# Nanobody variants against a bacterial Mrr domain protein

The target is a bacterial restriction endonuclease type IV Mrr domain-containing protein: MLKAIEEKLGLRFVEGAKLPGIEVRPDGIDPEKQVVVEAYAHIGKLKGAQNHKVKADLLKLAYIEKKLGVGWRKIMCFGSSEAAAFLQGKSWAAEAARVFSIEVHVEPLSSEQSQSVKAAQKRQRMVNEA

The starting binder is a 122-residue nanobody (VHH): AVQLQASGGGFVQPGGSLRLSCAASGFTVSDYYMGWFRQAPGKEREFVSAISAPGGFKYYADSVKGRFTISRDNSKNTVYLQMNSLRAEDTATYYCAAKDPDRQGGGPWNYWGQGTQVTVSS

A model of the two together, with the target as the first chain:
Amino acid sequence: MLKAIEEKLGLRFVEGAKLPGIEVRPDGIDPEKQVVVEAYAHIGKLKGAQNHKVKADLLKLAYIEKKLGVGWRKIMCFGSSEAAAFLQGKSWAAEAARVFSIEVHVEPLSSEQSQSVKAAQKRQRMVNEA
Amino acid sequence: AVQLQASGGGFVQPGGSLRLSCAASGFTVSDYYMGWFRQAPGKEREFVSAISAPGGFKYYADSVKGRFTISRDNSKNTVYLQMNSLRAEDTATYYCAAKDPDRQGGGPWNYWGQGTQVTVSS
């Protein structure tokens, strides 16, 4: 997913890029192009805890820009269109993404990645139902 | 007029050190996203390092991390690149550049200096 958006947008994410004096770690950062990316691989519509994860990612992106200075492009990348829809409607979270100028991108997972993600999501649902 | 003047290049043996300087006029370096790029013959220009405005956060390409240090001296309106543990593959023309603070991310670097040559050879 990060590899796909890196290729699609012509980005070059640096490995092990730590932001001195900043505790948060973005999923991807291109210091040459001033682009920061958070990624979420969930498949299907977001519910409860997944919504909170996405909201936390929005806060992280806004926080990172405030620490890094002006001129940073902020991207929230999803592995499915259904997950991305959470930020593309009229909800307050979707409005916050627009107000913060956070772009929403979808980079579909491979079949293998999708199977791994779905299996993990199924295990979590079984735990919650017990 | 905005001008960037890179200097401090030269010939050095592998393992040696050089410090490049980028003196700016027409703007204040602490207000701009400042960076270093390099281009070897027959290769594309590549990003080396950047220092953010105003916080001074420093970024390095993986190929130079741990060996190069970018810094800024606001009293001299100058950005530096300290290059240690130089290798033959660091041989290139080095350019300093500035990105306009009003530019959106993902856009081009606005101002470029003349290059300074670094040659690492026994």

The site comprises the target's Pro31 to Gln34 segment, its helical Lys67 and Leu68, and loops carrying its Glu15, Pro20, Gly71 and Trp72. The nanobody meets it with all three CDRs and part of the framework. Numbering is sequential along each chain and follows no antibody scheme, and residues belong to the binder unless assigned to the target. All structures and binding outcomes here are computed predictions, not measurements. Each round applies script-chosen mutations to the template, the best design so far, and is compared with it.

Round 1. Y33S+G106Q alters two contact residues. Tyr33 lies against target Pro31, Gln34 and Trp72 and hydrogen-bonds to that proline's backbone, while Gly106 makes a main-chain hydrogen bond with target Lys33. The variant ranks far lower and cannot be placed reliably on the target. Serine is probably too small to replace the ring, although the glutamine may also disturb CDR3.

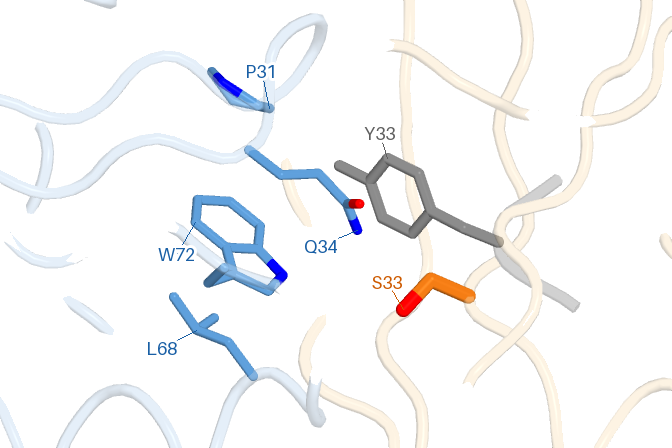
Y33S beside target Pro31, Gln34 and Trp72, with the old side chain in gray, the new one in orange and target residues in blue. Dashes in these pictures mark polar contacts in a single prediction; the text counts only contacts that most of the models share.

Round 2. G56D+Y59W changes Gly56, which has no persistent contact, and Tyr59, which rests on target Ile29, Pro31 and Trp72. The pair ranks higher and becomes the template. Trp59 covers target Pro31, Leu68 and Trp72, Asp56 finds no steady partner, and Lys65 loses its hydrogen bond to the backbone of target Glu15. The indole may suit this nonpolar patch, but neither mutation is tested alone.

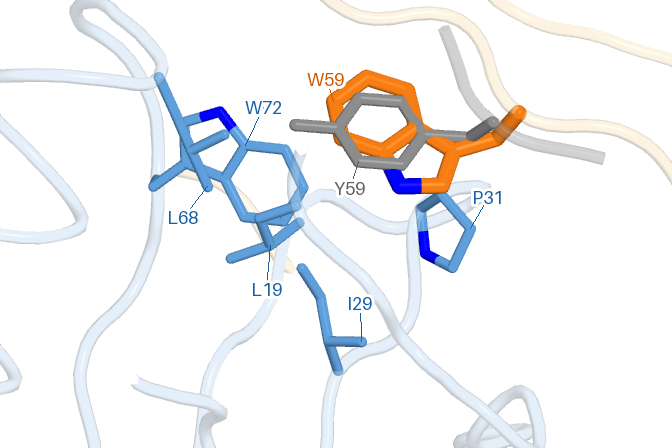
Y59W among target Ile29, Pro31, Leu68 and Trp72.

Round 3. Y33W+S52Y enlarges Tyr33, bonded to target Pro31, and Ser52, which grazes target Leu68. This design is predicted to bind more weakly and is set aside. The binder shifts, with both new rings against target Leu68. Trp33 also bonds to that residue's backbone and touches target Trp72, while Gly105 loses its main-chain bond to target Gly71. The added bulk seems to displace the nanobody.

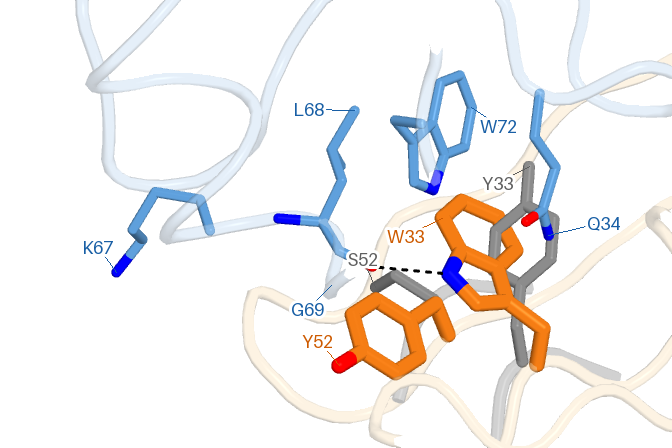
Y33W+S52Y near target Gln34, Leu68 and Trp72.

Round 4. Y33M+K99E+G105H replaces the ring on target Pro31, a lysine leaning on target Gln34, and the glycine bonded to target Gly71. The variant ranks far below the template, with no dependable binding mode. Methionine lacks both ring and hydroxyl, and Glu99 could be repelled by target Glu32, but the causes cannot be separated.

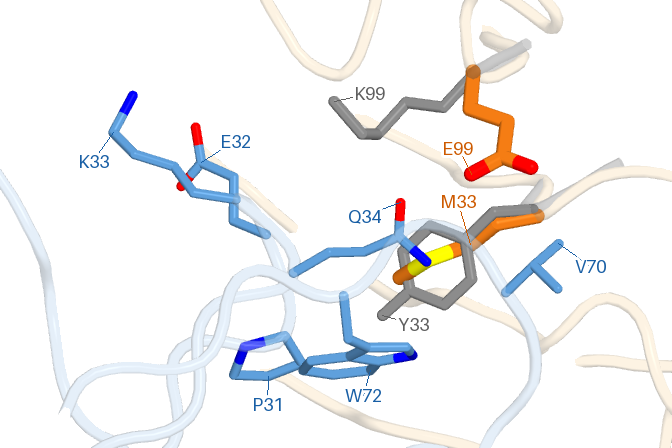
Y33M+K99E with target Pro31, Glu32, Gln34 and Trp72.

Round 5. Y33S+G105Y again removes the tyrosine on target Pro31, Gln34 and Trp72, along with the glycine paired with target Gly71. Predicted binding is much weaker, and the template stands. No trustworthy complex emerges; plausibly serine leaves a gap while Tyr105 crowds a close approach of two backbones.

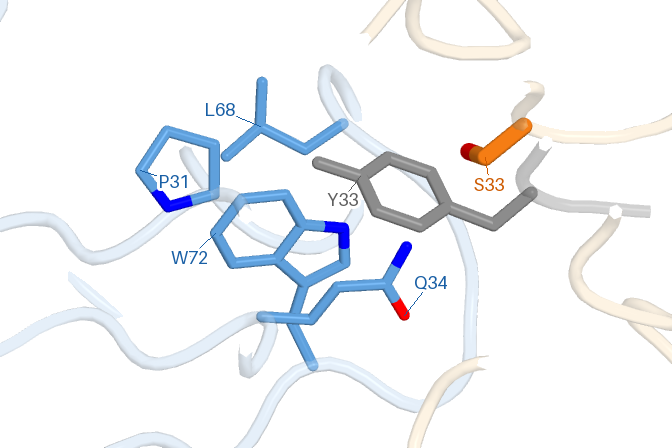
Y33S facing target Pro31, Gln34, Leu68 and Trp72.

Round 6. M34L+S52N changes Met34, which has no regular target contact, and Ser52, at the fringe of target Leu68. The result ranks higher, and both mutations are carried forward. Asn52 hydrogen-bonds to the backbone of target Leu68, and Gln104 now lies against target Arg73. The amide's added reach is a likely explanation, though Leu34, still without a partner, could help from within the fold.

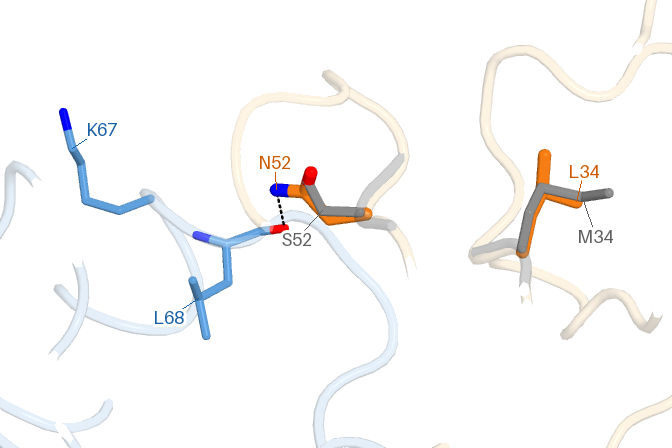
M34L+S52N with target Lys67 and Leu68.

Round 7. R103Y+G105Y puts two rings into CDR3, where Arg103 brushes target Gly71 and Gly105 bonds to its backbone. The design ranks far lower and is dropped, its placement uncertain. Each replacement of Gly105 so far accompanies a large loss, suggesting a need for glycine's small size or flexibility, although other mutations are always present.

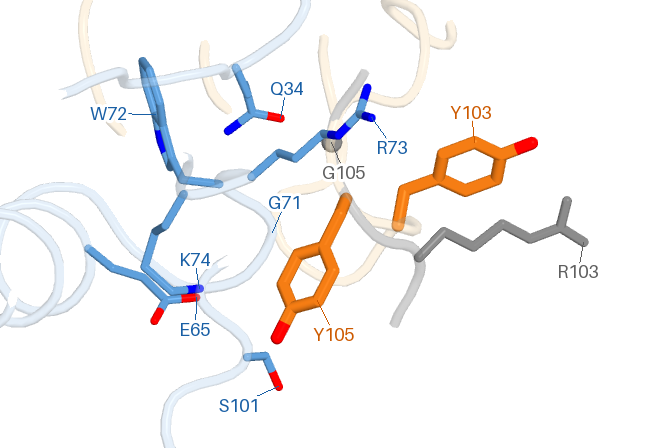
R103Y+G105Y near target Gly71, Trp72 and Arg73.

Round 8. W59Y+K99R+Q104K restores tyrosine at position 59 and alters CDR3. In the template, Trp59 covers target Pro31, Leu68 and Trp72, Lys99 touches target Gln34, and Gln104 contacts target Arg73 and hydrogen-bonds to target Glu103. The variant is predicted to bind more tightly and takes over as template. Tyr59 meets target Val14, Ala17 and Pro31, Phe57 gains target Ala17 and Lys18, and Lys104 only skims target Gly71 and Ser101. Arg99 lies along target Lys33 and Gln34 and hydrogen-bonds to the latter. Its guanidinium group and the rearranged CDR2 packing may together outweigh the contacts lost at position 104.

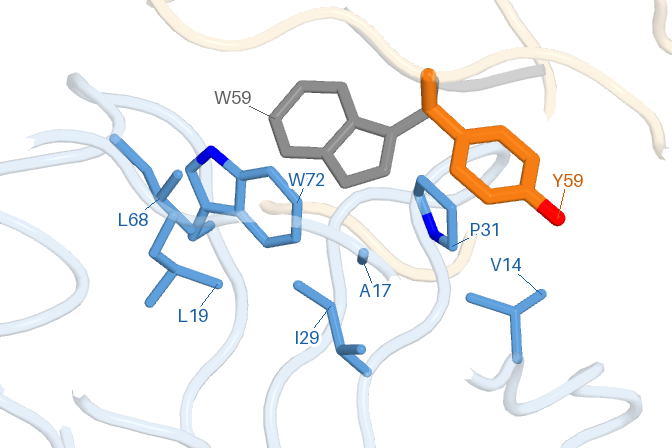
W59Y among target Val14, Ala17, Pro31 and Trp72.

Round 9. N52D+D56S changes Asn52, bonded to the backbone of target Leu68, and Asp56, which by now rests on target Pro20. The pair ranks far lower and is not kept. No reliable complex is available to inspect, but aspartate cannot donate a hydrogen bond to a backbone carbonyl as asparagine can, which may contribute.

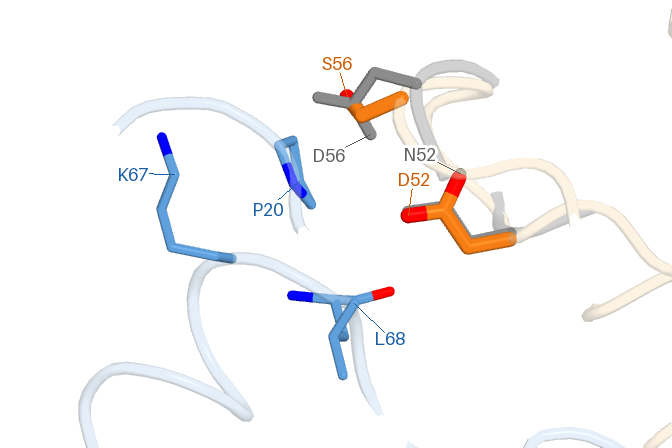
N52D+D56S beside target Pro20, Lys67 and Leu68.

Round 10. Y33E+D56S+Y59I removes both tyrosines that touch target Pro31, plus the aspartate on target Pro20. Binding is predicted to be far weaker than the template's, with no settled orientation. Stripping two rings from a largely nonpolar patch and adding a charge there is probably costly.

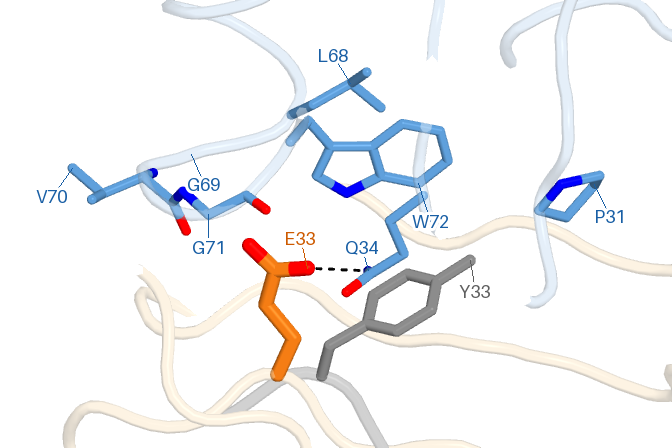
Y33E with target Pro31, Gln34 and Trp72.

Round 11. D56G+F57Y+R99E affects Asp56 on target Pro20, Arg99 on target Lys33 and Gln34, and Phe57, which nestles among target Ala17, Lys18, Pro20, Pro31, Leu68 and Trp72. The variant ranks far lower, leaving the template in place. Its geometry is unresolved; a hydroxyl in greasy surroundings and the charge reversal are both possible causes.

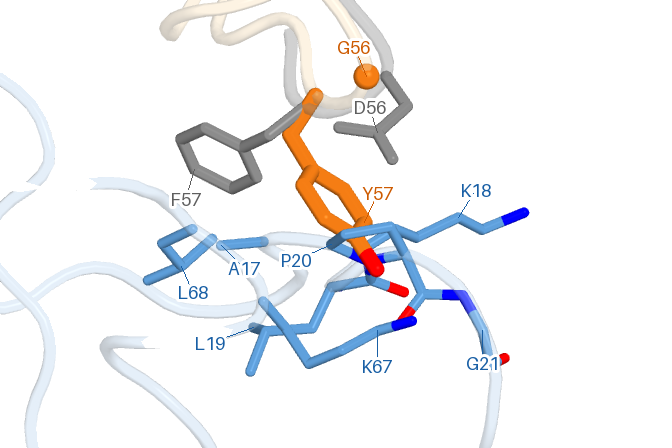
D56G+F57Y near target Ala17, Lys18, Pro20 and Leu68.

Round 12. D31Y+K104T+G107D changes three residues with only glancing contacts: Asp31 with target Val70, Lys104 with target Gly71 and Ser101, and Gly107 with target Lys33. The design ranks far below the template. Tyr31 grazes target Gly69 and Val70, while Thr104 and Asp107 hold no contact. The binder shifts, and Asn52 bonds to the backbone of target Lys67 instead of Leu68. Losing Gly107 may reshape CDR3, but the contacts alone do not explain so large a drop.

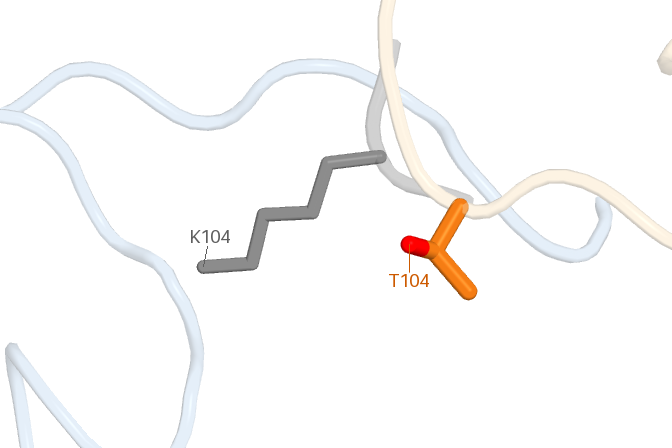
K104T, with no target residue near enough to be drawn.

Round 13. N52T+K104R replaces the amide bonded to target Leu68 and the lysine skimming target Gly71 and Ser101. The variant is predicted to bind more weakly and is not adopted. Arg104 reaches target Arg73 and forms a salt bridge with target Glu103. However, Thr52 touches target Leu68 without the hydrogen bond, and Phe57 loses target Lys18, Pro31 and Trp72. The new ion pair apparently does not offset these CDR2 losses.

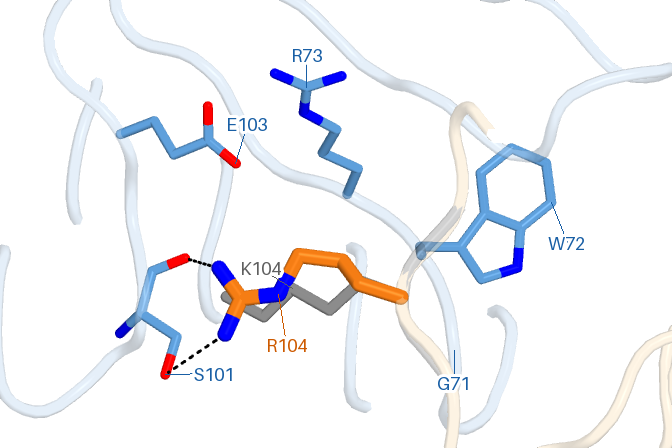
K104R beside target Arg73, Ser101 and Glu103.

Round 14. F57P+K104D exchanges the ring lying among target Pro20, Leu68 and Trp72, and reverses the charge near target Gly71 and Ser101. It ranks far lower than the template and yields no credible docking. Proline probably forfeits the aromatic packing and may distort CDR2, while Asp104 could be repelled by target Glu103.

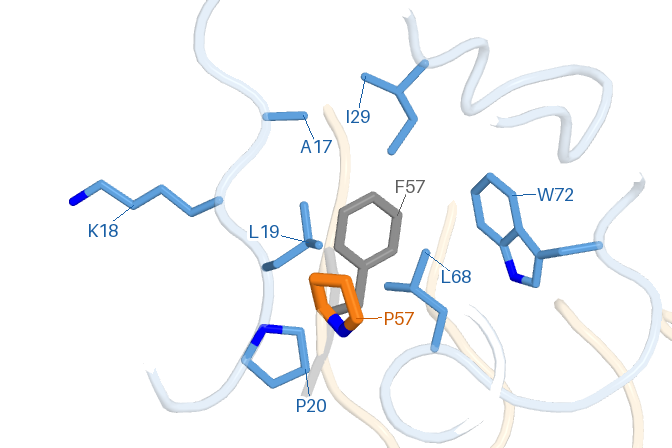
F57P among target Ala17, Pro20, Leu68 and Trp72.

Round 15. Y33F+F57Y+G106P takes the hydroxyl from the tyrosine bonded to target Pro31, adds one to the ring beside target Pro20, and replaces the glycine paired with target Lys33. Much weaker binding is predicted, so the template is unchanged. The complex is ill defined, but Phe33 and Pro106 each lack a hydrogen-bond donor of the old residue, so both links to the target backbone may be lost.

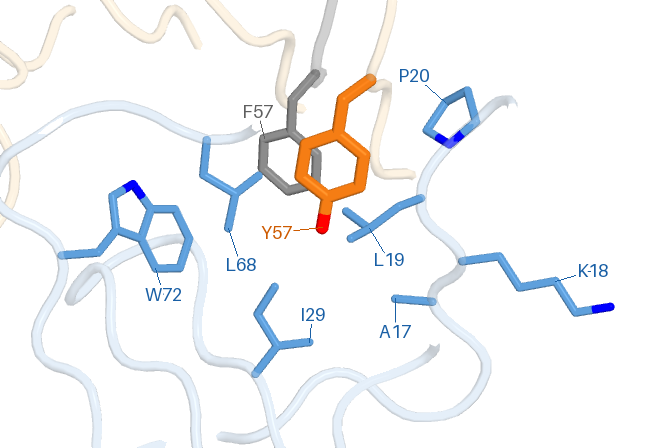
F57Y with target Ala17, Pro20, Leu68 and Trp72.

Round 16. F57Y+R99E+D102K alters Phe57 by target Pro20 and Leu68, Arg99 on target Lys33 and Gln34, and Asp102, which has no lasting contact. This variant ranks far lower and is discarded, with no clear placement. It shares F57Y+R99E with round 11, which casts suspicion on that pair without distinguishing its members.

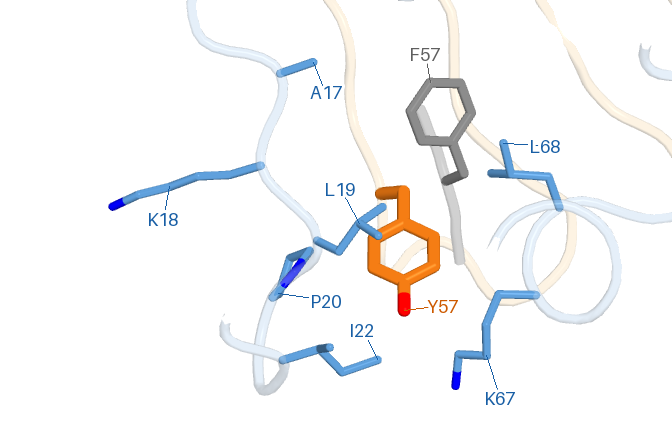
F57Y near target Leu19, Pro20, Ile22 and Leu68.

Round 17. Y59F+R103H changes Tyr59, on target Val14, Ala17 and Pro31, and Arg103, at the edge of target Gly71. The design ranks lower than the template. His103 remains marginal, while Phe59 settles on target Leu19, Ile29, Pro31 and Trp72. Phe57 trades target Ala17 and Lys18 for Leu19 and Ile22, and Asp56 leaves target Pro20. This repacking may be less favorable, though the contacts give no clear reason.

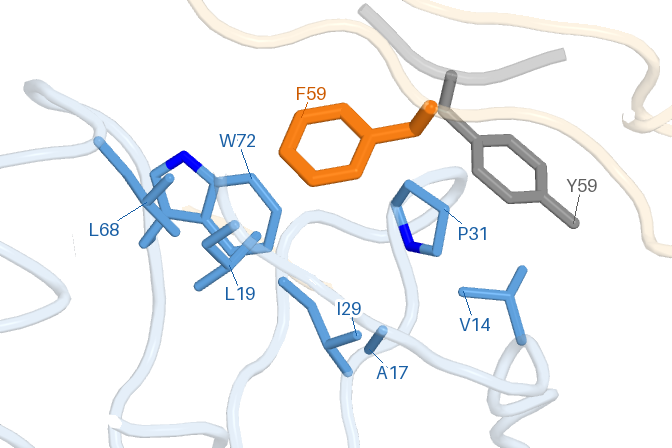
Y59F among target Val14, Ala17, Ile29 and Pro31.

The best design overall is the round 8 template, M34L+S52N+G56D+K99R+Q104K relative to the start. It ranks far higher than the starting nanobody, and its interface is predicted with confidence.

Final sequence: AVQLQASGGGFVQPGGSLRLSCAASGFTVSDYYLGWFRQAPGKEREFVSAINAPGDFKYYADSVKGRFTISRDNSKNTVYLQMNSLRAEDTATYYCAARDPDRKGGGPWNYWGQGTQVTVSS

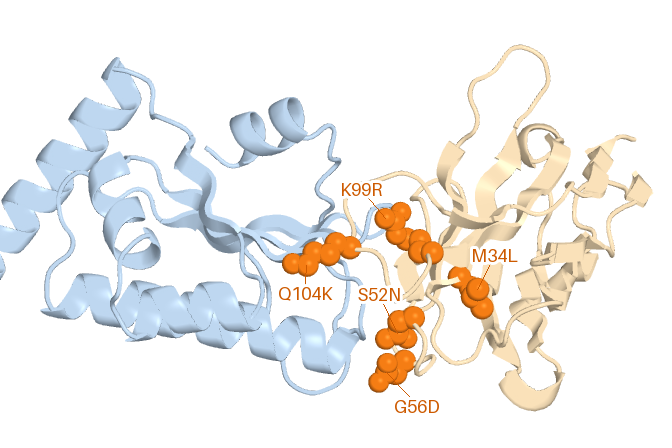
The whole final complex, with the target in pale blue, the binder in pale orange and side chains that differ from the start as orange spheres.

The predictions favor a binder that covers the target's nonpolar Pro31, Leu68 and Trp72 with aromatic rings and hydrogen-bonds to the nearby backbone. Tyrosine at position 33 does both jobs, phenylalanine at 57 supplies broad hydrophobic packing, and position 59 accepts tyrosine or tryptophan. Hydrogen-bond donors are preferred at 52, as asparagine facing target Leu68, and at 99, as arginine facing target Gln34. Gly105 and Gly106 pair with the main chain of target Gly71 and Lys33. Phe37, Phe47 and Trp109 surround target Glu32 but are never varied.

The predictions disfavor replacing Tyr33 or Phe57, adding side chains to the glycines at 105 to 107, and placing acids at 52 or 99. Because every round combines mutations, these preferences are inferred from patterns across variants and are not isolated effects.